# Designing a minibinder against a bacterial DNA polymerase beta domain

A tryptophan sat on one of the target's helices, offering a broad ring to pack against and a ring nitrogen that could donate a hydrogen bond. Our target was a region of a bacterial DNA polymerase beta domain protein, and we started from an 85-residue helical minibinder.

The target sequence: MQGDGTSILMKLAEKVRNKYPQARVWLFGSHARGTATKESDLDICVVLPEVHPDDRLAVSDMAWEIGFDCDVHVSTIVVSERNFEEGPVSSSPLVETIRTEGIAA

The starting binder: KRKLKKRYFKFDREFERFIKYMKKKDGNSKEVKELIKEARKINRKFERYFQKDFDGDGKNPISEDEIRNAIRKAYDLLQEAKEDQ

Backbone model:
């Protein structure tokens, strides 16, 4: 494994913020918990003010490029600020995991 | 759905390793650029099939058969490219 989870998180956050300056980017899952193995995906959540289908694809392309360069699979989830902060999604097990153990970029 | 995801990840790792081999050998040749472009197309199909839709835009536009066919075609291209070496 050529890079650690936090350095990869920072690279992806920089790339995402070049296109989406207000993006919030979180590392979660096993890398955030410190329990990752060599086989673990790097789990990233990207929070944007609004989310359209093209935004998901753009973030996925960026994550793929970083993952390709770093020899790690980068898994992304793209969520609107509204859904991350409010409503039923904000109370989901996934968002709760990000809030409790996530590492912000 | 989980079996298909594991199959995709295995294929993706193999494809990326071959592209890196070709890049080390030939640099950013036209063939290497086309292989990277194909890998991105498959990743986009994977994302469209597996991505969670938290914001309710409801677009899950490709079928399981479509992603299976895309993986099979990409595997055939990978084998063909390896044979050309």
């Amino acid at each position: 494994m050529q890079g650690d989870g936090t350095s990869i998180l920072m690279k992806l956050a920089e790339k995402v913020r070049n296109k989406y300056p207000q993006a919030r980017v979180w590392l979660f899952g096993s890398h955030a918990r410190g329990t990752a193995t060599k086989e673990s995906d790097l789990d990233i959540c990207v929070v944007l003010p609004e989310v359209h289908p093209d935004d998901r694809l753009a973030v996925s392309d960026m994550a793929w490029e970083i993952g390709f360069d770093c020899d790690v699979h980068v898994s992304t989830i793209v969520v609107s600020e509204r859904n991350f902060e409010e409503g039923p999604v904000s109370s989901s097990p996934l968002v709760e995991t990000i809030r409790t153990e996530g590492i912000a970029a | 759905k989980r079996k298909l995801k594991k199959r995709y990840f295995k294929f993706d790792r193999e494809f990326e390793r071959f592209i890196k081999y070709m890049k080390k050998k030939d640099g950013n040749s036209k063939e290497v650029k086309e292989l990277i472009k194909e890998a991105r197309k498959i990743n986009r199909k994977f994302e469209r099939y597996f991505q969670k839709d938290f914001d309710g835009d409801g677009k899950n536009p490709i079928s399981e058969d479509e992603i299976r066919n895309a993986i099979r075609k990409a595997y055939d291209l990978l084998q063909e490219a390896k044979e050309d070496q």

Everything we will look at was computed rather than measured, both the structures and the effects on binding judged from them. That tryptophan was Trp64, and each candidate was made from the best design so far and compared with it.

## 1. N43Q

We began in the binder's second helix, where Asn43 hydrogen-bonded to the target's Ser60 and packed on Trp64. Against the starting design, N43Q lowered predicted affinity. No reliable pose emerged, so we could only suppose that the longer amide fitted poorly in these surroundings.

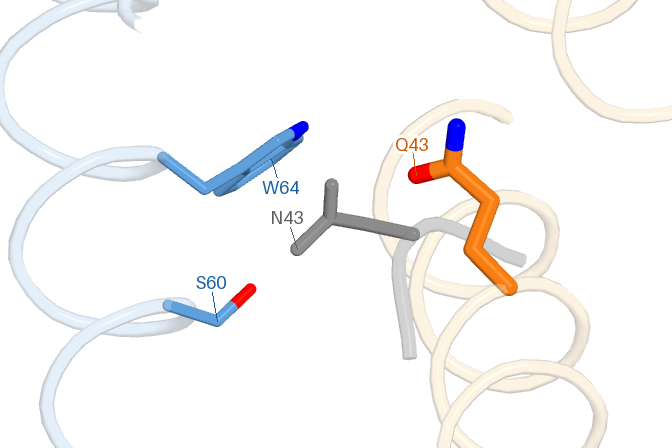
N43Q near Ser60 and Trp64, with the old side chain gray, the new one orange and target residues blue. Only one of the repeated predictions is pictured each time, with dashes for its possible hydrogen bonds; a bond that most other predictions lack is treated as absent in the text.

## 2. E47D

One turn along, the binder's Glu47 rested against the target's Ser60. Introducing E47D increased predicted affinity. Aspartate kept that packing and added a hydrogen bond to Ser60, probably because the shorter chain placed its carboxylate better for the hydroxyl. We carried it forward.

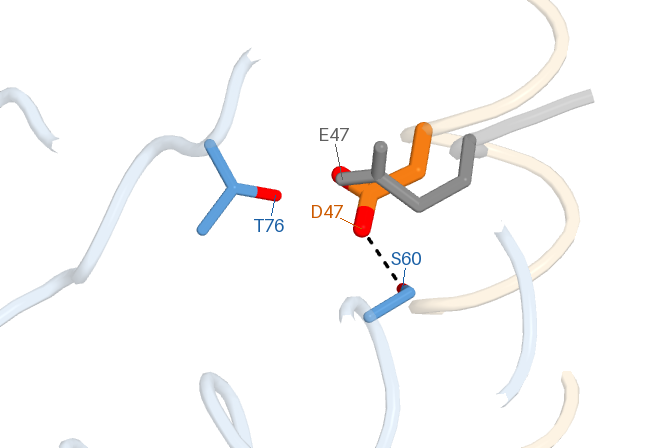
E47D with the target's Ser60 and Thr76.

## 3. K6R

Lys6, in the binder's first helix, had no consistent contact with the target. Variant K6R showed a computed gain in affinity and was kept. Arginine made no consistent contact either, but the binder's Asn43 now bonded to the backbone of the target's Ser60, and its Gln51 packed on Ile77. Any benefit was presumably indirect.

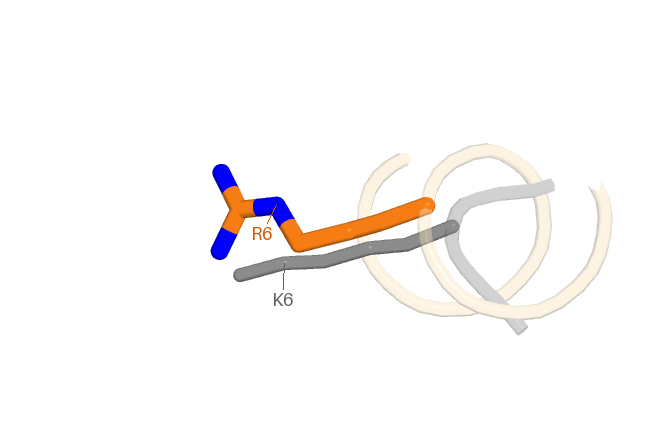
K6R, with no target residue close enough to draw.

## 4. G56D

Gly56, in a binder loop, only grazed the target's Arg56. The G56D variant seemed, in the prediction, to bind about as strongly as the best design so far. Aspartate formed a salt bridge with Arg56, but exposed charge pairs often earn little in competition with water. Glycine stayed.

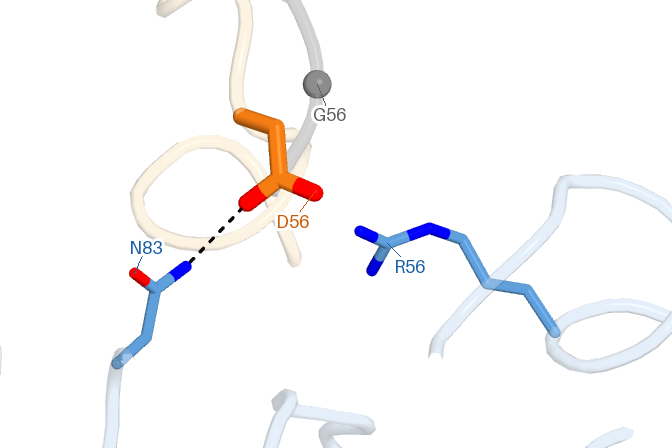
G56D with the target's Arg56 and Asn83.

## 5. I19V

Back on the first helix, the binder's Ile19 packed on the target's Phe68. Following I19V, the modelled complex showed severely impaired binding, with no trustworthy pose. Valine is only one carbon smaller, so the fit here may have been very exacting. We kept isoleucine.

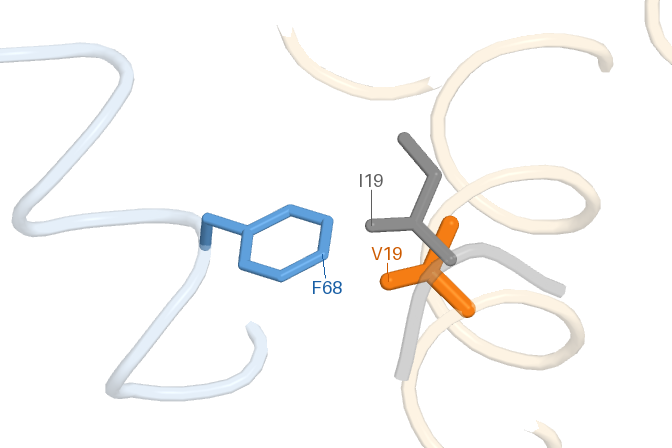
I19V beside the target's Phe68.

## 6. D55L and G56A

Here two binder residues changed together. Asp55 packed on the target's Val51 and Ser80 and hydrogen-bonded to Asn83 and to Ser80, backbone included, while Gly56 brushed Arg56.

Relative to the best design so far, D55L with G56A lowered predicted affinity. Leucine merely skimmed Arg56, and alanine found no steady partner. Losing the aspartate's hydrogen bonds was a plausible cause, although this candidate could not separate the mutations. Neither was kept.

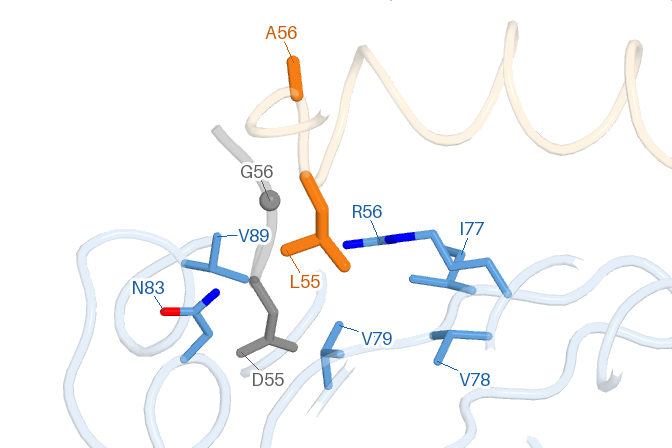
D55L and G56A with the target's Arg56, Ile77, Val78, Val79, Asn83 and Val89, the old binder laid onto the new pose.

## 7. D55Y

Next the binder's Asp55, partner to the target's Ser80 and Asn83, changed alone. Introducing D55Y decreased predicted affinity. Tyrosine packed on the target's Arg56 and Ile77 and bonded to the Val78 backbone, but the original contacts vanished, as did the bond from the binder's Asn43 to the Ser60 backbone. Like leucine, it apparently could not replace a small polar group, and aspartate stayed.

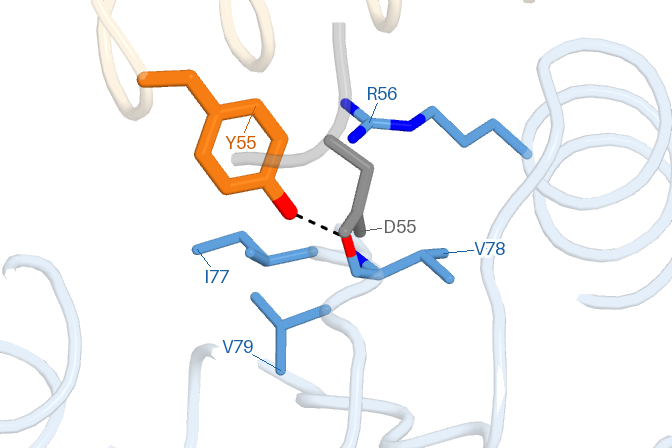
D55Y with the target's Arg56, Ile77, Val78 and Val79, the old binder laid onto the new pose.

## 8. F54P

The binder's Phe54 lay on the target's Val79, Val89 and Leu94, and its backbone hydrogen-bonded to Asn83. Variant F54P showed a large loss in computed affinity and gave no dependable pose. Proline removes both the aromatic ring and the backbone amide hydrogen, and it disrupts helices, so any of these could have contributed. We set it aside.

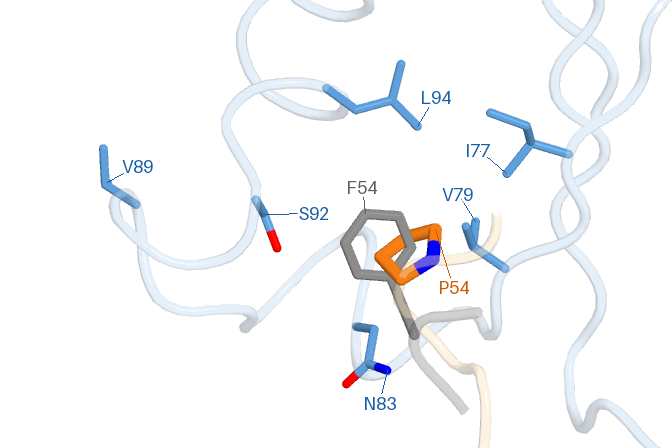
F54P with the target's Ile77, Val79, Asn83, Val89, Ser92 and Leu94.

## 9. A39S and F50L

In the binder's second helix, Ala39 packed on the target's Trp64, while Phe50 had no lasting target contact. The variant with A39S and F50L was predicted to bind more strongly than the best design so far.

Serine kept the packing and added a hydrogen bond to Trp64, leucine lightly touched the target's Ser75, and the binder's Asp12 gained a bond to His73. A small hydroxyl beside the tryptophan made chemical sense, but we could not credit either mutation alone. Both went forward.

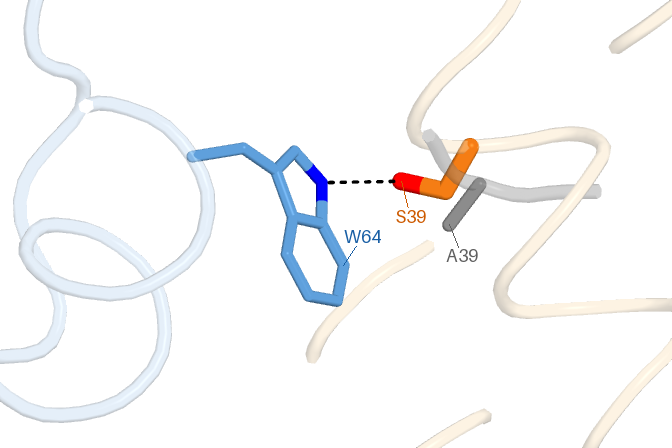
A39S beside the target's Trp64.

## 10. K20R

The binder's Lys20 packed on the target's Phe68, bonded to its backbone and formed a salt bridge with Asp71. Following K20R, predicted binding was essentially unchanged. Arginine preserved all of this and also packed on Asp71, suggesting that either long, positive side chain could serve. Lysine stayed.

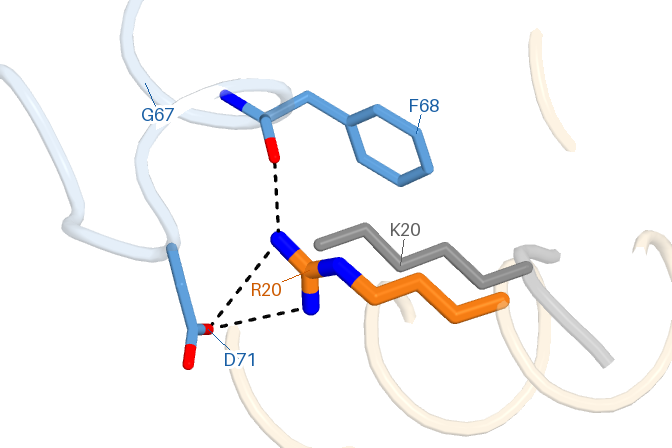
K20R with the target's Gly67, Phe68 and Asp71.

## 11. N43Q

We returned to the binder's Asn43, which now bonded to the backbone of the target's Ser60 and packed on Trp64. With the best design so far as the baseline, N43Q raised predicted affinity.

Glutamine packed on Trp64 and His73 and reached the backbone of Val74, in a target strand, although the binder's Phe54 lost touch with Val89. The same mutation had hurt the starting design, so the intervening changes had probably made its extra reach useful. This time we kept it.

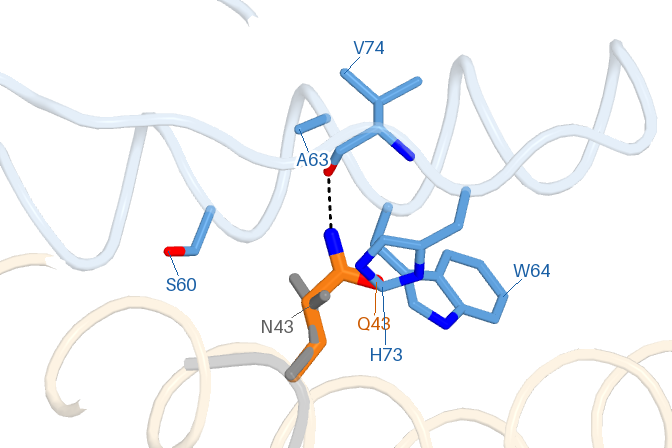
N43Q with the target's Ser60, Ala63, Trp64, His73 and Val74.

## 12. R44S

Next door, the binder's Arg44 packed on the target's Leu57 and formed a salt bridge with Asp61. Introducing R44S decreased computed affinity. Serine only brushed Leu57 and Ser60, apparently lacking both the length for the packing and the charge for the bridge. Arginine stayed.

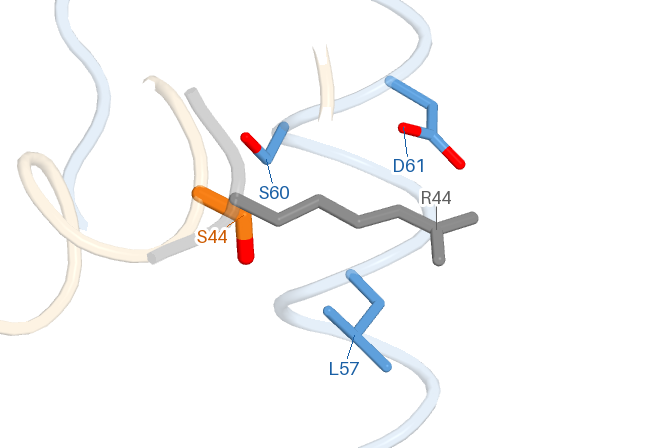
R44S with the target's Leu57, Ser60 and Asp61.

## 13. I19L

The binder's Ile19, packed on the target's Phe68, was now swapped for its isomer. Variant I19L showed a large predicted loss in affinity and was dropped. Leucine packed on both Phe68 and Trp64, so the contacts did not explain the loss. Taken with valine, this suggested that isoleucine's exact shape mattered, perhaps also inside the binder.

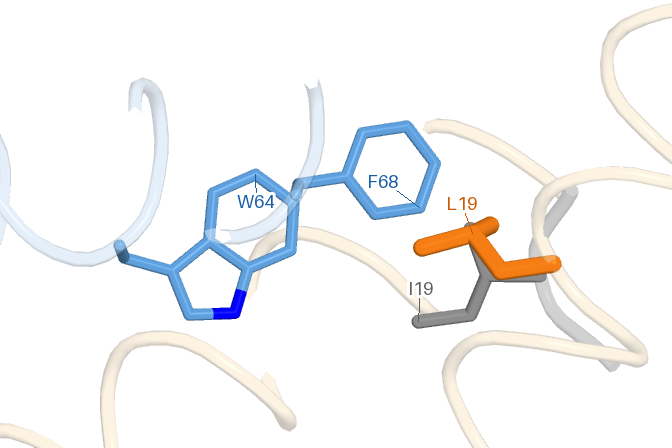
I19L with the target's Trp64 and Phe68.

## 14. R40K

The binder's Arg40 packed on the target's Trp64, though its starting salt bridge with Glu65 had by now lapsed. The R40K variant was predicted to bind more strongly than the best design so far, and it went forward.

Lysine held on to Trp64 and restored the bridge, while the binder's Phe54 picked up the target's Val89 and Val95. The slimmer side chain may have suited lying along the ring while reaching the acid.

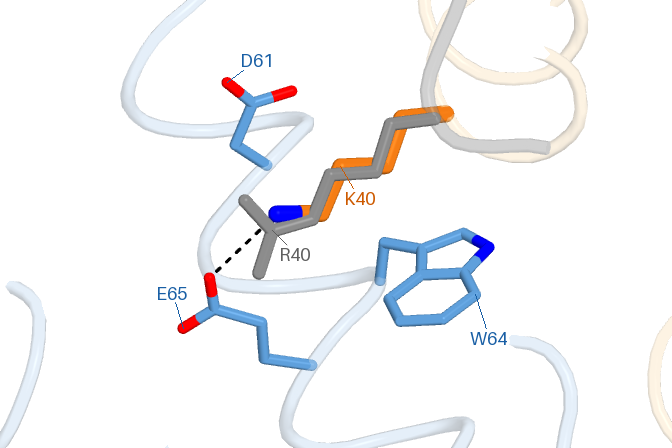
R40K with the target's Asp61, Trp64 and Glu65.

## 15. K30Q

Lys30, on the binder's second helix, had no regular target partner. Following K30Q, the complex showed no real change in predicted binding. Glutamine also stayed clear, as might be expected away from the interface. A salt bridge appeared between the binder's Asp57 and the target's Arg56 without evident benefit, and we kept lysine.

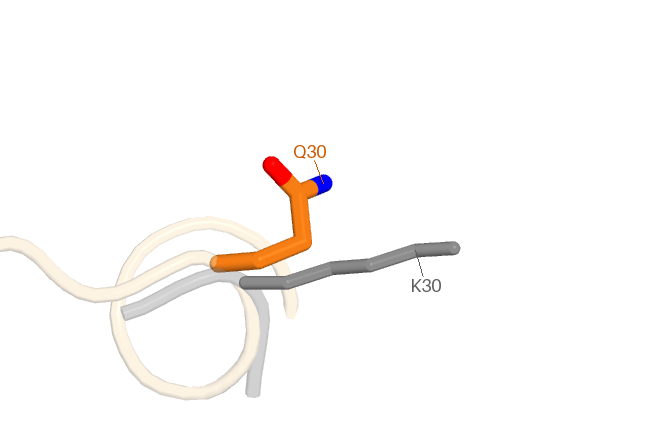
K30Q, with no target residue close enough to draw.

## 16. K5R

The binder's Lys5 formed salt bridges with the target's Asp41 and Asp43. Against the best design so far, K5R left predicted affinity at baseline. Arginine made the same bridges, so charge probably mattered more than shape. Lysine stayed.

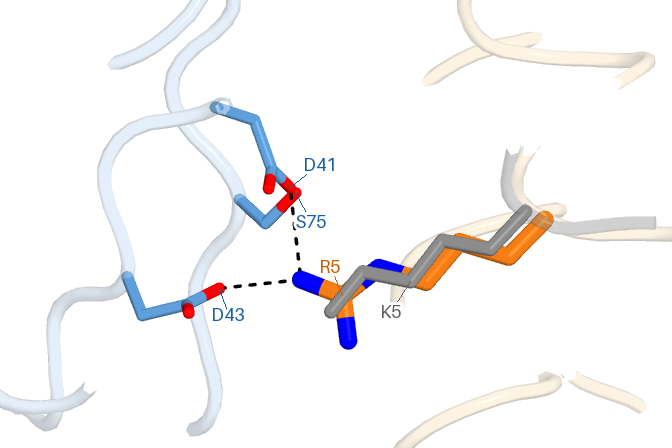
K5R with the target's Asp41, Asp43 and Ser75.

## 17. I36K

The binder's Ile36 packed on the target's Trp64. Introducing I36K decreased predicted affinity. Lysine packed on Trp64 and Phe68, and the binder's Gln51 gained contact with Val78, but its Lys5 lost the bridges to the target's Asp41 and Asp43. A charge in this aromatic patch may have shifted the binder, so isoleucine stayed.

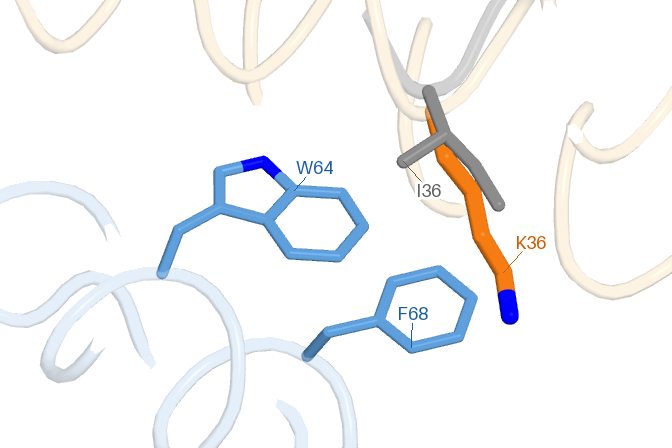
I36K with the target's Trp64 and Phe68.

## 18. G56A

The binder's Gly56 by now had no steady target contact. Variant G56A showed essentially no change in computed affinity and was not kept. Alanine grazed the target's Asn83 and Val89, while the binder's Phe54 lost Val79, Val89 and Val95, a loss that the outcome did not reflect. The result hinted that D55L had been the costly half of candidate 6, though the background differed.

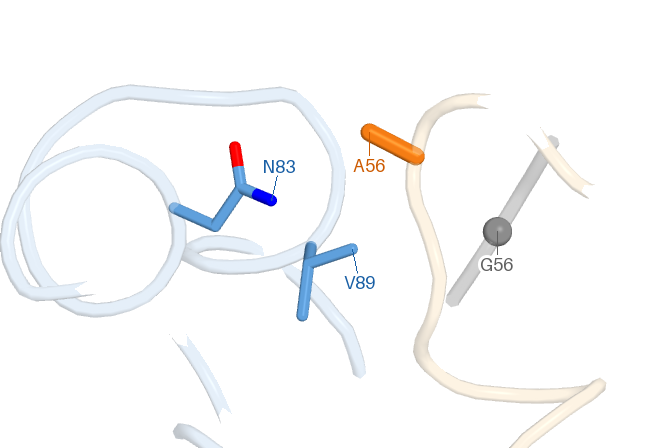
G56A with the target's Asn83 and Val89, the old binder laid onto the new pose.

## 19. Q43L

The binder's Gln43 packed on the target's Trp64 and His73 and bonded to the Val74 backbone. The Q43L variant was predicted to bind far less strongly than the best design so far, and no credible pose emerged. Leucine's side chain cannot hydrogen-bond, so it may have left backbone groups without a partner. Glutamine stayed.

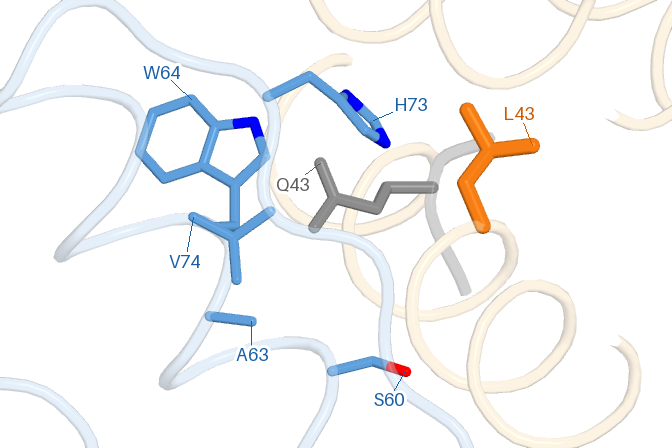
Q43L with the target's Ser60, Ala63, Trp64, His73 and Val74, the variant laid onto the earlier design's pose.

## Where we ended

The overall best was candidate 14, carrying K6R, A39S, R40K, N43Q, E47D and F50L. It was predicted to bind far better than the starting design, with a confidently modelled interface.

The final binder: KRKLKRRYFKFDREFERFIKYMKKKDGNSKEVKELIKESKKIQRKFDRYLQKDFDGDGKNPISEDEIRNAIRKAYDLLQEAKEDQ

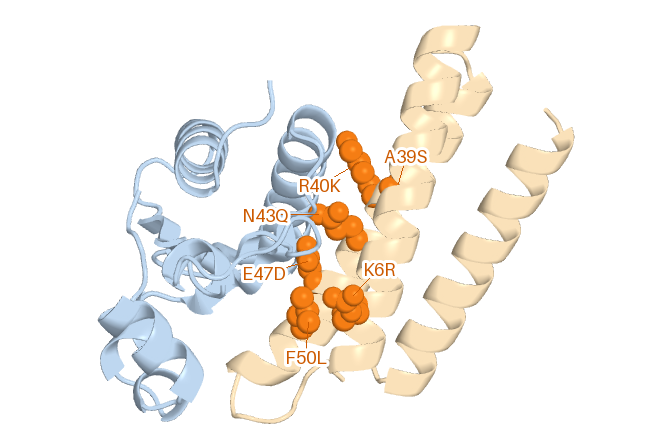
The final complex, with the target pale blue, the binder pale orange and side chains that differ from the start as orange spheres.

So what did this target want? The predictions favored close cover for its Trp64 and Phe68. On the binder, that meant isoleucine at 19 and 36, lysine at 40, and serine at 39, though serine was tested only alongside F50L. The binder's Glu16, never varied, also bonded to Trp64.

Beside that patch, they favored polar side chains of the right length: aspartate at binder position 47 for the target's Ser60 and Thr76 and, once the other changes were present, glutamine at 43 for the Val74 backbone. Positive residues at binder positions 5, 20, 40 and 44 met the target's acids, with lysine or arginine serving equally at 5 and 20. Farther along, the binder's Phe54 covered the hydrophobic patch of Ile77, Val79, Val89, Leu94 and Val95.

The predictions argued against valine or leucine at binder position 19, lysine at 36, leucine at 43, serine at 44 and proline at 54. Aspartate at 55 also fared better than bulkier replacements, although it was no longer among the final contacts. Throughout, an extra contact counted only as part of the whole fit, so the predictions favored judging each mutation in the design that would carry it.